Side-chain changes in a minibinder designed against a tRNA methyltransferase

The target is a tRNA (guanine-N(1)-)-methyltransferase from the Terrabacteria group, an enzyme that methylates a guanine in transfer RNA.

Target sequence: MILLKFNINKIGKDLILLDILRIITIFPNLFDSFSNIGVVGKAIQSKKVSLSVHDLRNFGVGKHMSVDDTQYGGGPGMVMRPEPFYDTVEFLKKFHNEKPYVILTGPKGNTLNSKKINQLGKKKCIYILCGRYEGVDQRVQDLVVDEEISIGSYILSGGEIPAMVIADSLIRKIPNVLGSSESTLNETFSENILGKKKEPVYTKPRIFKGLAVPEVLLEGNHKKIDDWRKKMRK

Starting binder, an 81-residue miniprotein: MSELEELIERFERIFDQLFSTEDGEVARYDKNGRILPPGPSFKNASSEQRSEFLEAALAYLERKGYSDEEAEEFKRRFKER

The two are predicted to dock like this:
Amino acid sequence: MILLKFNINKIGKDLILLDILRIITIFPNLFDSFSNIGVVGKAIQSKKVSLSVHDLRNFGVGKHMSVDDTQYGGGPGMVMRPEPFYDTVEFLKKFHNEKPYVILTGPKGNTLNSKKINQLGKKKCIYILCGRYEGVDQRVQDLVVDEEISIGSYILSGGEIPAMVIADSLIRKIPNVLGSSESTLNETFSENILGKKKEPVYTKPRIFKGLAVPEVLLEGNHKKIDDWRKKMRK
Amino acid sequence: MSELEELIERFERIFDQLFSTEDGEVARYDKNGRILPPGPSFKNASSEQRSEFLEAALAYLERKGYSDEEAEEFKRRFKER
Repeated sequence: MILLKFNINKIGKDLILLDILRIITIFPNLFDSFSNIGVVGKAIQSKKVSLSVHDLRNFGVGKHMSVDDTQYGGGPGMVMRPEPFYDTVEFLKKFHNEKPYVILTGPKGNTLNSKKINQLGKKKCIYILCGRYEGVDQRVQDLVVDEEISIGSYILSGGEIPAMVIADSLIRKIPNVLGSSESTLNETFSENILGKKKEPVYTKPRIFKGLAVPEVLLEGNHKKIDDWRKKMRK
Repeated sequence: MSELEELIERFERIFDQLFSTEDGEVARYDKNGRILPPGPSFKNASSEQRSEFLEAALAYLERKGYSDEEAEEFKRRFKER
């Protein structure tokens, strides 16, 4: 009884509730391999998450289904128009009851980390808007976007790679996607190891290029192994 | 291809993006990166699912200024699919 209460508190604190994930992009085919391969592909196929990728151009403006135009006030390049994003989000949300949490990927956003991933994972429904060109019309951010998220302090050609980072990091934490909830307990930056880097790991062979596996890992003494691991975490 | 037929195909693509993976298959794309026309998943959609989608599509058409005649023809053609 006490162990069940303790485990429930741990599980509830790290519980990922994500059920619906929608990606809105002008390059939907970039996600083909991402959605079919590995952990993400298995999660989708086993219906642990409903992932769909939507072509922003299907809600483009005018005869040419335009998604971009020149900046008011002058300036370089093109800016993504607000109508395609607004129309896509309003259309898609009619097909579920959950209120979407709408993310824009962009360099000015809050930096993604383990803590942010745990916060986002408590959302049942997430839409990710992928920006291109010089950015997205500010009215999308004002009217549609709940949070802008960055994957680091650098500029990318578009928001699709950041969207994959967000999706992958969330989906891998869904229960039973990795095969064991224990797989994430001591991972790098987890709360269980106080946000530290995971200890060094070794596998066969025992000696490689004159470098041996630390003997403590070969002796089978669990207490000594745990003490060594705690010491090696940075 | 008429403007109406292109519009219907566009909404069939949106339907497939939204529902096509119900049996676990991945949406297919043409050489321009657009979702291919609906396959077995669109065909397998329930009457209710198709009706709900149609209502959303008609609401979009109204908001974007399509005429009543265009909307009724879309509705008729969509139901035949």

The site spans a strand bearing target H54 and neighboring helices bearing N58, F59, D87, F91 and F95. The binder meets it with helices 1 and 2 and a loop. All structures and effects on binding described here are computed predictions, not laboratory measurements. Each variant is built on, and compared with, the best design so far, called the current lead.

The first variant is A57Y, in binder helix 2, where alanine only grazes target F91. It is predicted to bind worse and is dropped. No reliable pose emerges, so crowding by the large ring is only a possible explanation.

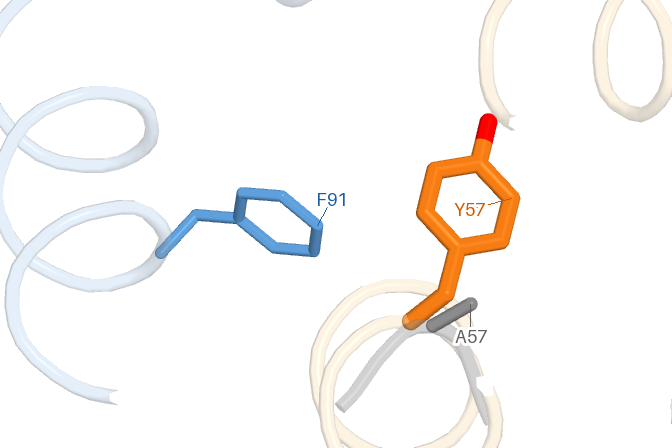
A57Y near target F91, with the old side chain gray, the new one orange and target residues blue. Only one of the repeated predictions is pictured each time, with dashes for its possible hydrogen bonds; a bond that most other predictions lack is treated as absent in the text.

L18I and K64A are tested together. Binder L18, in helix 1, rests against target H54 and F95, while K64, in helix 2, forms a salt bridge with target D87. The pair is predicted to be neutral and is not kept. I18 contacts target F91, L92 and F95, and A64 loses the bridge, so a gain and a loss may cancel.

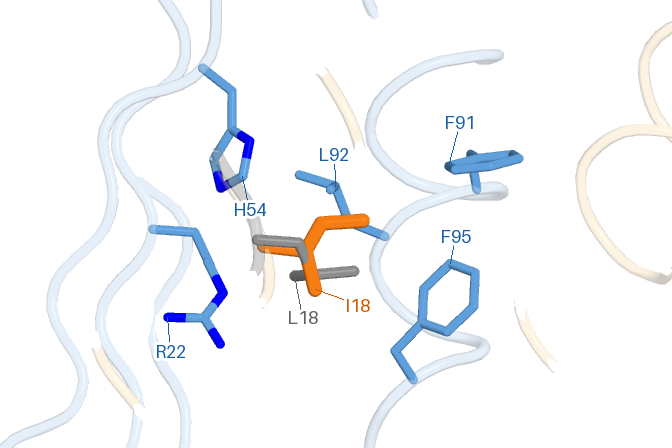
L18I with target R22, H54, F91, L92 and F95.

P37E replaces a binder loop proline that has no lasting contact with the target. This variant is predicted to bind better and becomes the current lead. The glutamate makes no stable contact either, leaving the gain unexplained.

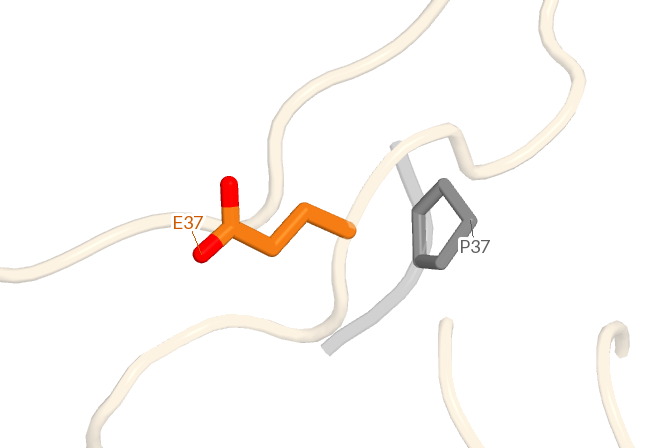
P37E, with the old binder superposed on the new pose and no target residue near enough to draw.

Q17F alters a helix 1 glutamine that, in the current lead, lies against target H54 and hydrogen bonds to N58 and the D55 backbone. The change is computed to be unfavorable and is discarded. The pose shifts, with F17 against target V53 and H54, binder F11 reaching target F59, and binder V26 reaching target I44. These contacts apparently cannot replace the hydrogen bonds that phenylalanine is unable to make.

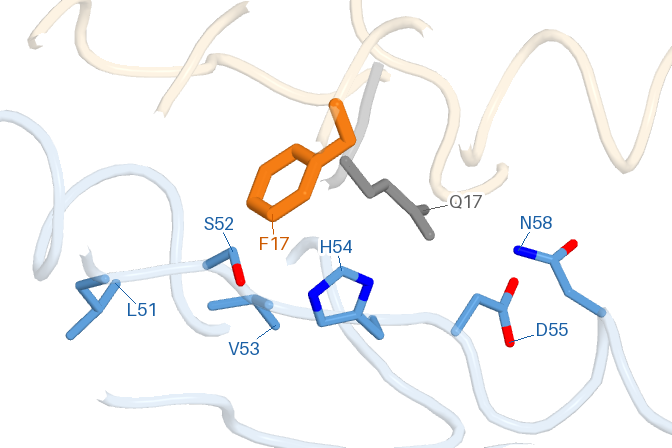
Q17F beside target residues L51 through D55 and N58.

The next variant combines Q17E, at that same hydrogen-bonding glutamine, with L18I, at the leucine touching target H54 and F95. It is predicted to bind more tightly, and both changes enter the current lead. E17 preserves the glutamine's contacts, while I18 adds target F91 and L92. Binder E22 also settles against target K47, and binder Y60 against target F91. Fuller hydrophobic packing with the polar bonds intact is a plausible cause, although neither change is isolated.

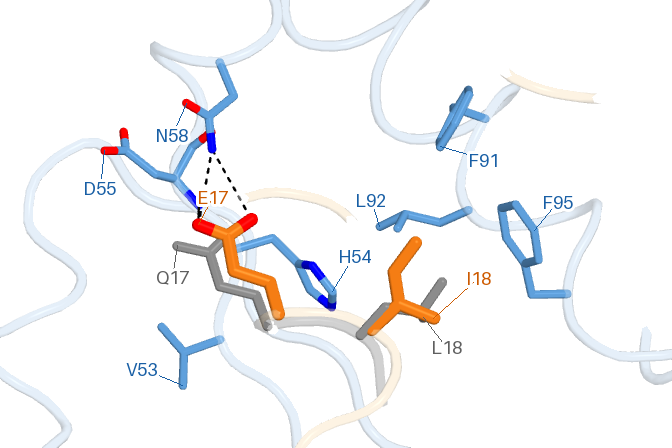
Q17E and L18I with target H54, D55, N58, F91, L92 and F95.

T21P changes a helix 1 threonine with no persistent target contact. It is predicted to be neutral and is not adopted. Proline likewise stays clear of the target, and binder E22 loses its packing and salt bridge with target K47 at little apparent cost.

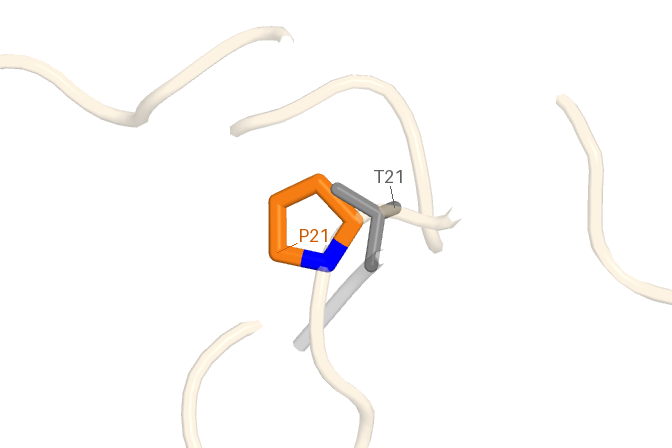
T21P, with no target residue within drawing range.

In helix 2, A56V enlarges an alanine lying against target F91 and F95. The change is predicted to be beneficial and is carried forward. Valine keeps both rings and adds target K94, probably filling the space more completely. Elsewhere, binder E17 gains a hydrogen bond to target H54, and binder T21 bonds to target S50 and touches S52, while binder E22 gives up its packing and salt bridge with target K47.

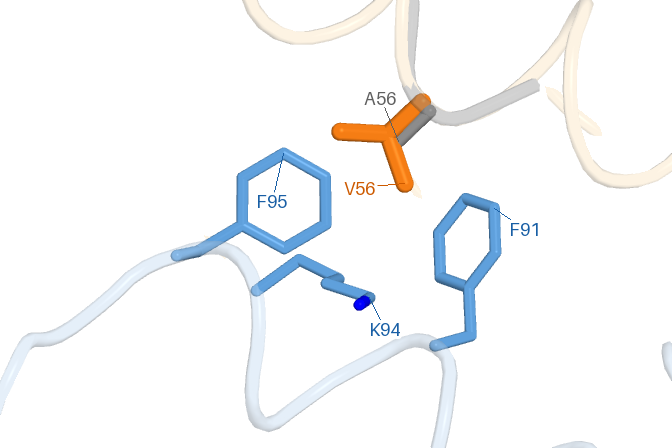
A56V with target F91, K94 and F95.

F11M replaces a helix 1 ring that sits against target F91. The variant is predicted to bind much more weakly and is rejected. Its pose is uncertain, but a flexible methionine may be a poor substitute for a rigid aromatic partner.

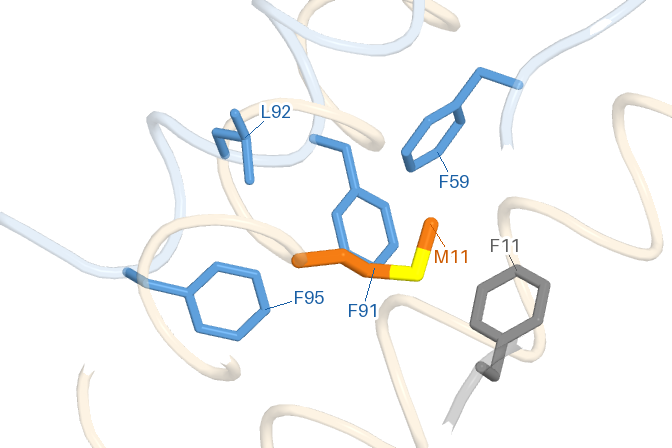
F11M, superposed on the earlier pose, with target F59, F91, L92 and F95.

R10Y changes a helix 1 arginine that hydrogen bonds to the target N58 backbone and lies along N58 and M65. This is computed to be strongly unfavorable, so arginine stays. The variant cannot be placed with confidence; tyrosine presumably lacks the reach and flexibility to reproduce these contacts.

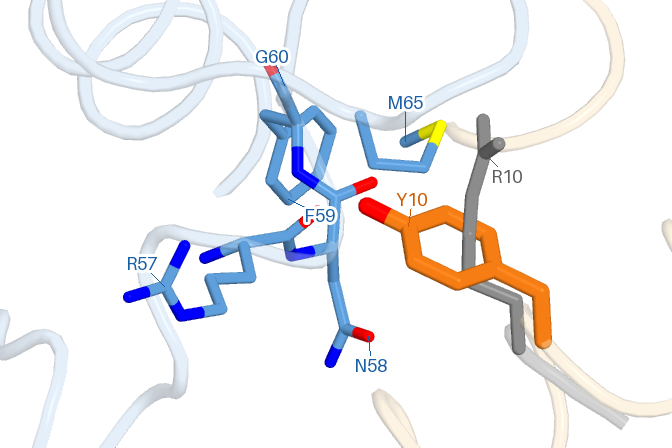
R10Y, superposed on the earlier pose, with target R57, N58, F59, G60 and M65.

I18P puts proline in place of the isoleucine nestled against target F91, L92 and F95. Far worse binding is predicted, and the change is dropped. No dependable pose results. Proline offers less hydrophobic surface and lacks a backbone amide hydrogen, so it probably disturbs both the packing and helix 1.

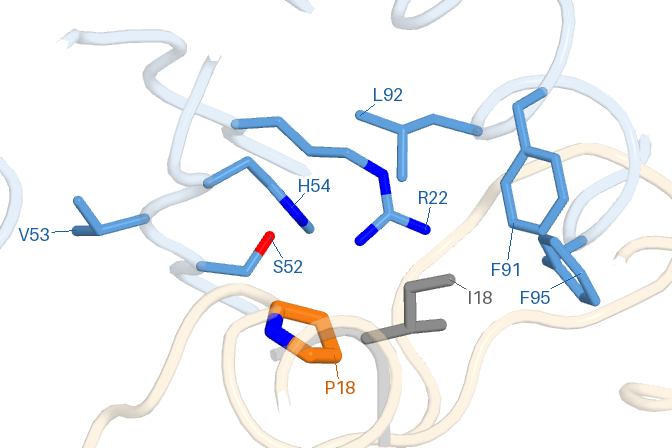
I18P, superposed on the earlier pose, with target H54, F91, L92, F95 and nearby residues.

K31Q alters a binder loop lysine that only brushes target N29. It is predicted to be harmless but brings no gain, and is not kept. Glutamine makes the same marginal contact, suggesting that the positive charge matters little here.

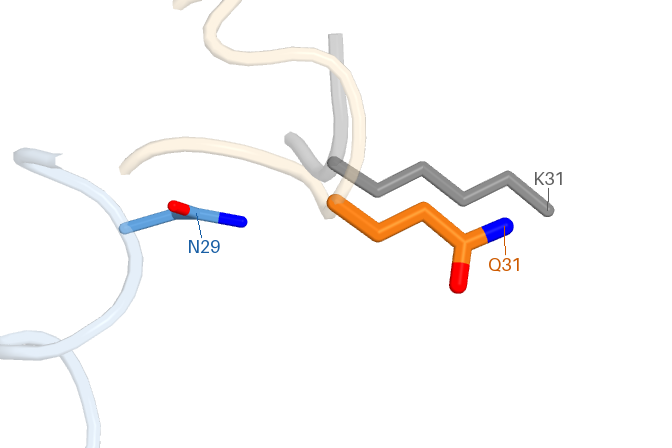
K31Q near target N29.

E17H is paired with V26I. Binder E17 lies against target H54 and hydrogen bonds to it and to the D55 backbone, while loop residue V26 contacts target S35, I44 and L51. The pair is predicted to be highly deleterious and is discarded. H17 merely skims the strand, I26 trades target L51 for N36, and binder R13 loses a hydrogen bond to target N58. The lost polar bonds are a likely cause, though V26I may contribute.

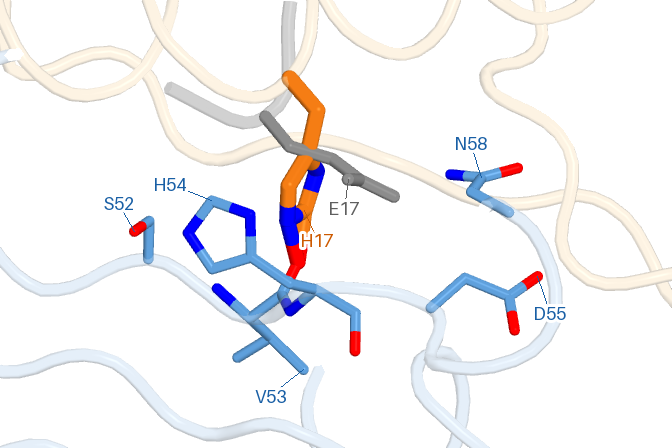
E17H with target S52, V53, H54, D55 and N58.

R28K and K31E both lie in the binder loop, where R28 rests on target D32 and K31 grazes target N29. Together they are predicted to be harmful, and neither is retained. Both new residues lose touch with the target, as does binder T21 with target S50 and S52, and the bond from binder E17 to target H54 disappears. Loosening the loop may unsettle helix 1, but the two changes cannot be separated.

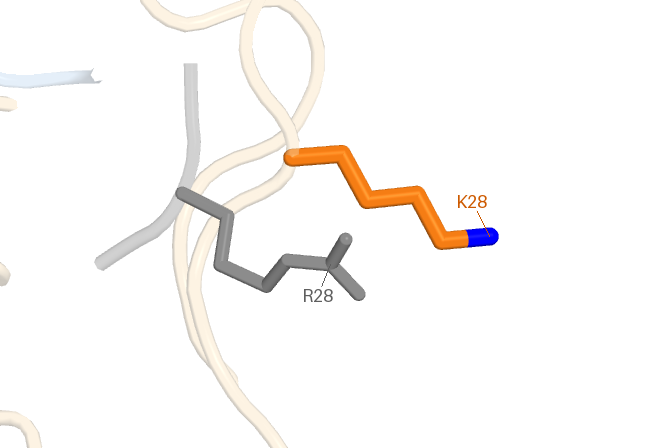
R28K, with the old binder superposed on the new pose and no target residue close enough to show.

E17Y alone replaces the glutamate bonded to target H54 and the D55 backbone. The variant is predicted to bind far more weakly and is set aside. Tyrosine touches both residues without hydrogen bonding to them. Binder E22 loses its backbone bond to target K47, while binder V26 picks up target N36. As with phenylalanine, a ring seems unable to stand in for a slender polar side chain.

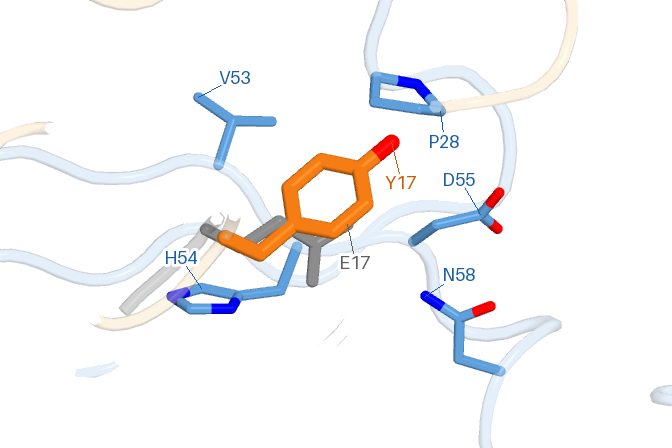
E17Y with target P28, V53, H54, D55 and N58.

E25K and S41K introduce lysines at binder loop positions, of which E25 lightly touches target I44 and L51 and S41 has no regular contact. The combination is computed to be favorable and becomes the current lead. Neither lysine makes a new contact, although binder R28 gains target N36 and binder T21 leaves target S52. The added positive charge might matter, but the contacts offer no clear explanation.

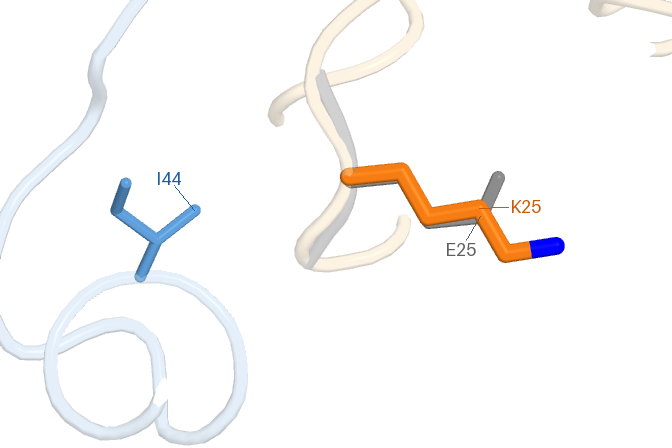
E25K near target I44.

T21P is now made in a lead whose threonine touches and hydrogen bonds to target S50. Here it is predicted to bind worse and is not kept. Proline again makes no lasting contact. The contrast with the earlier neutral result probably arises because there is now a hydrogen bond to lose.

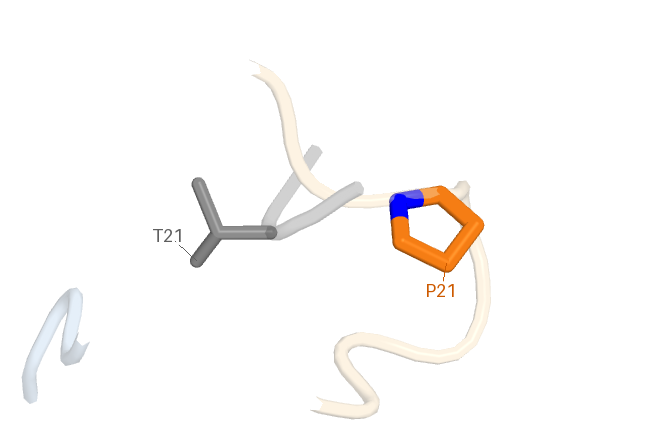
T21P, with the old binder superposed on the new pose and no target residue in range.

I18N substitutes an amide for the isoleucine contacting target F91, L92 and F95. It is predicted to be very harmful and is rejected. Asparagine retains L92 and F95 but loses F91, and binder R28 leaves target N36. Burying a polar group in this hydrophobic patch is likely to be costly.

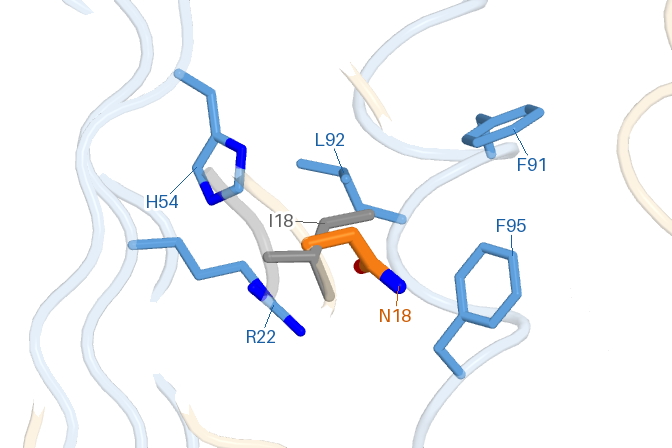
I18N with target R22, H54, F91, L92 and F95.

G24S and V26A change a binder loop glycine that skims target I44, Q45 and K47 and a valine set against target S35, I44, L51 and V53. This variant is predicted to bind much worse and is dropped. Neither new residue holds a contact, and binder T21, E22 and R28 lose contacts with target S50, K47 and N36, respectively. Alanine may be too small to anchor the loop, or serine may restrict its backbone.

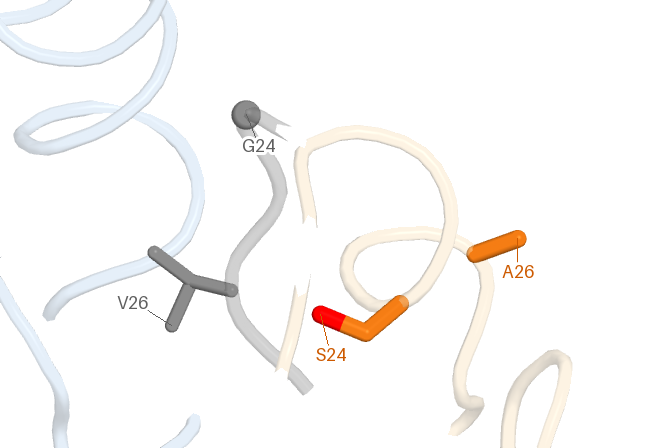
G24S and V26A, with the old binder superposed on the new pose and no target residue near enough to draw.

The best design overall carries Q17E, L18I, E25K, P37E, S41K and A56V. It is predicted to bind far better than the starting binder, with a confidently modelled interface.

Final sequence: MSELEELIERFERIFDEIFSTEDGKVARYDKNGRILEPGPKFKNASSEQRSEFLEVALAYLERKGYSDEEAEEFKRRFKER

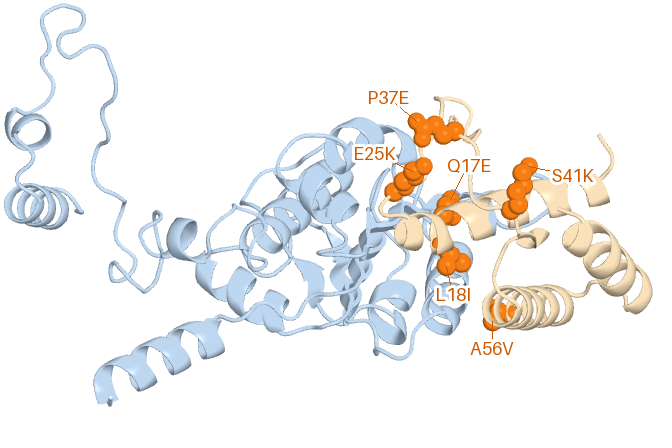
The final complex, with the target pale blue, the binder pale orange and the changed side chains as orange spheres.

For this target, the predictions favor hydrophobic coverage of the patch formed by F59, F91, L92 and F95. The binder supplies an aromatic ring at 11 and branched aliphatic side chains at 18 and 56, alongside I14, F19, F53 and Y60, which were not varied. Beside the patch, the predictions favor hydrogen bonding: arginine at 10 to the target N58 backbone, glutamate at 17 to target H54, N58 and the D55 backbone, and threonine at 21 to target S50. In the loop, binder V26 against target I44 and L51, and binder R28 against target D32, appear worth preserving, though each was changed only as part of a pair. The predictions disfavor rings at binder positions 10, 17 and 57, methionine at 11, proline or asparagine at 18, and proline at 21 once that position engages the target.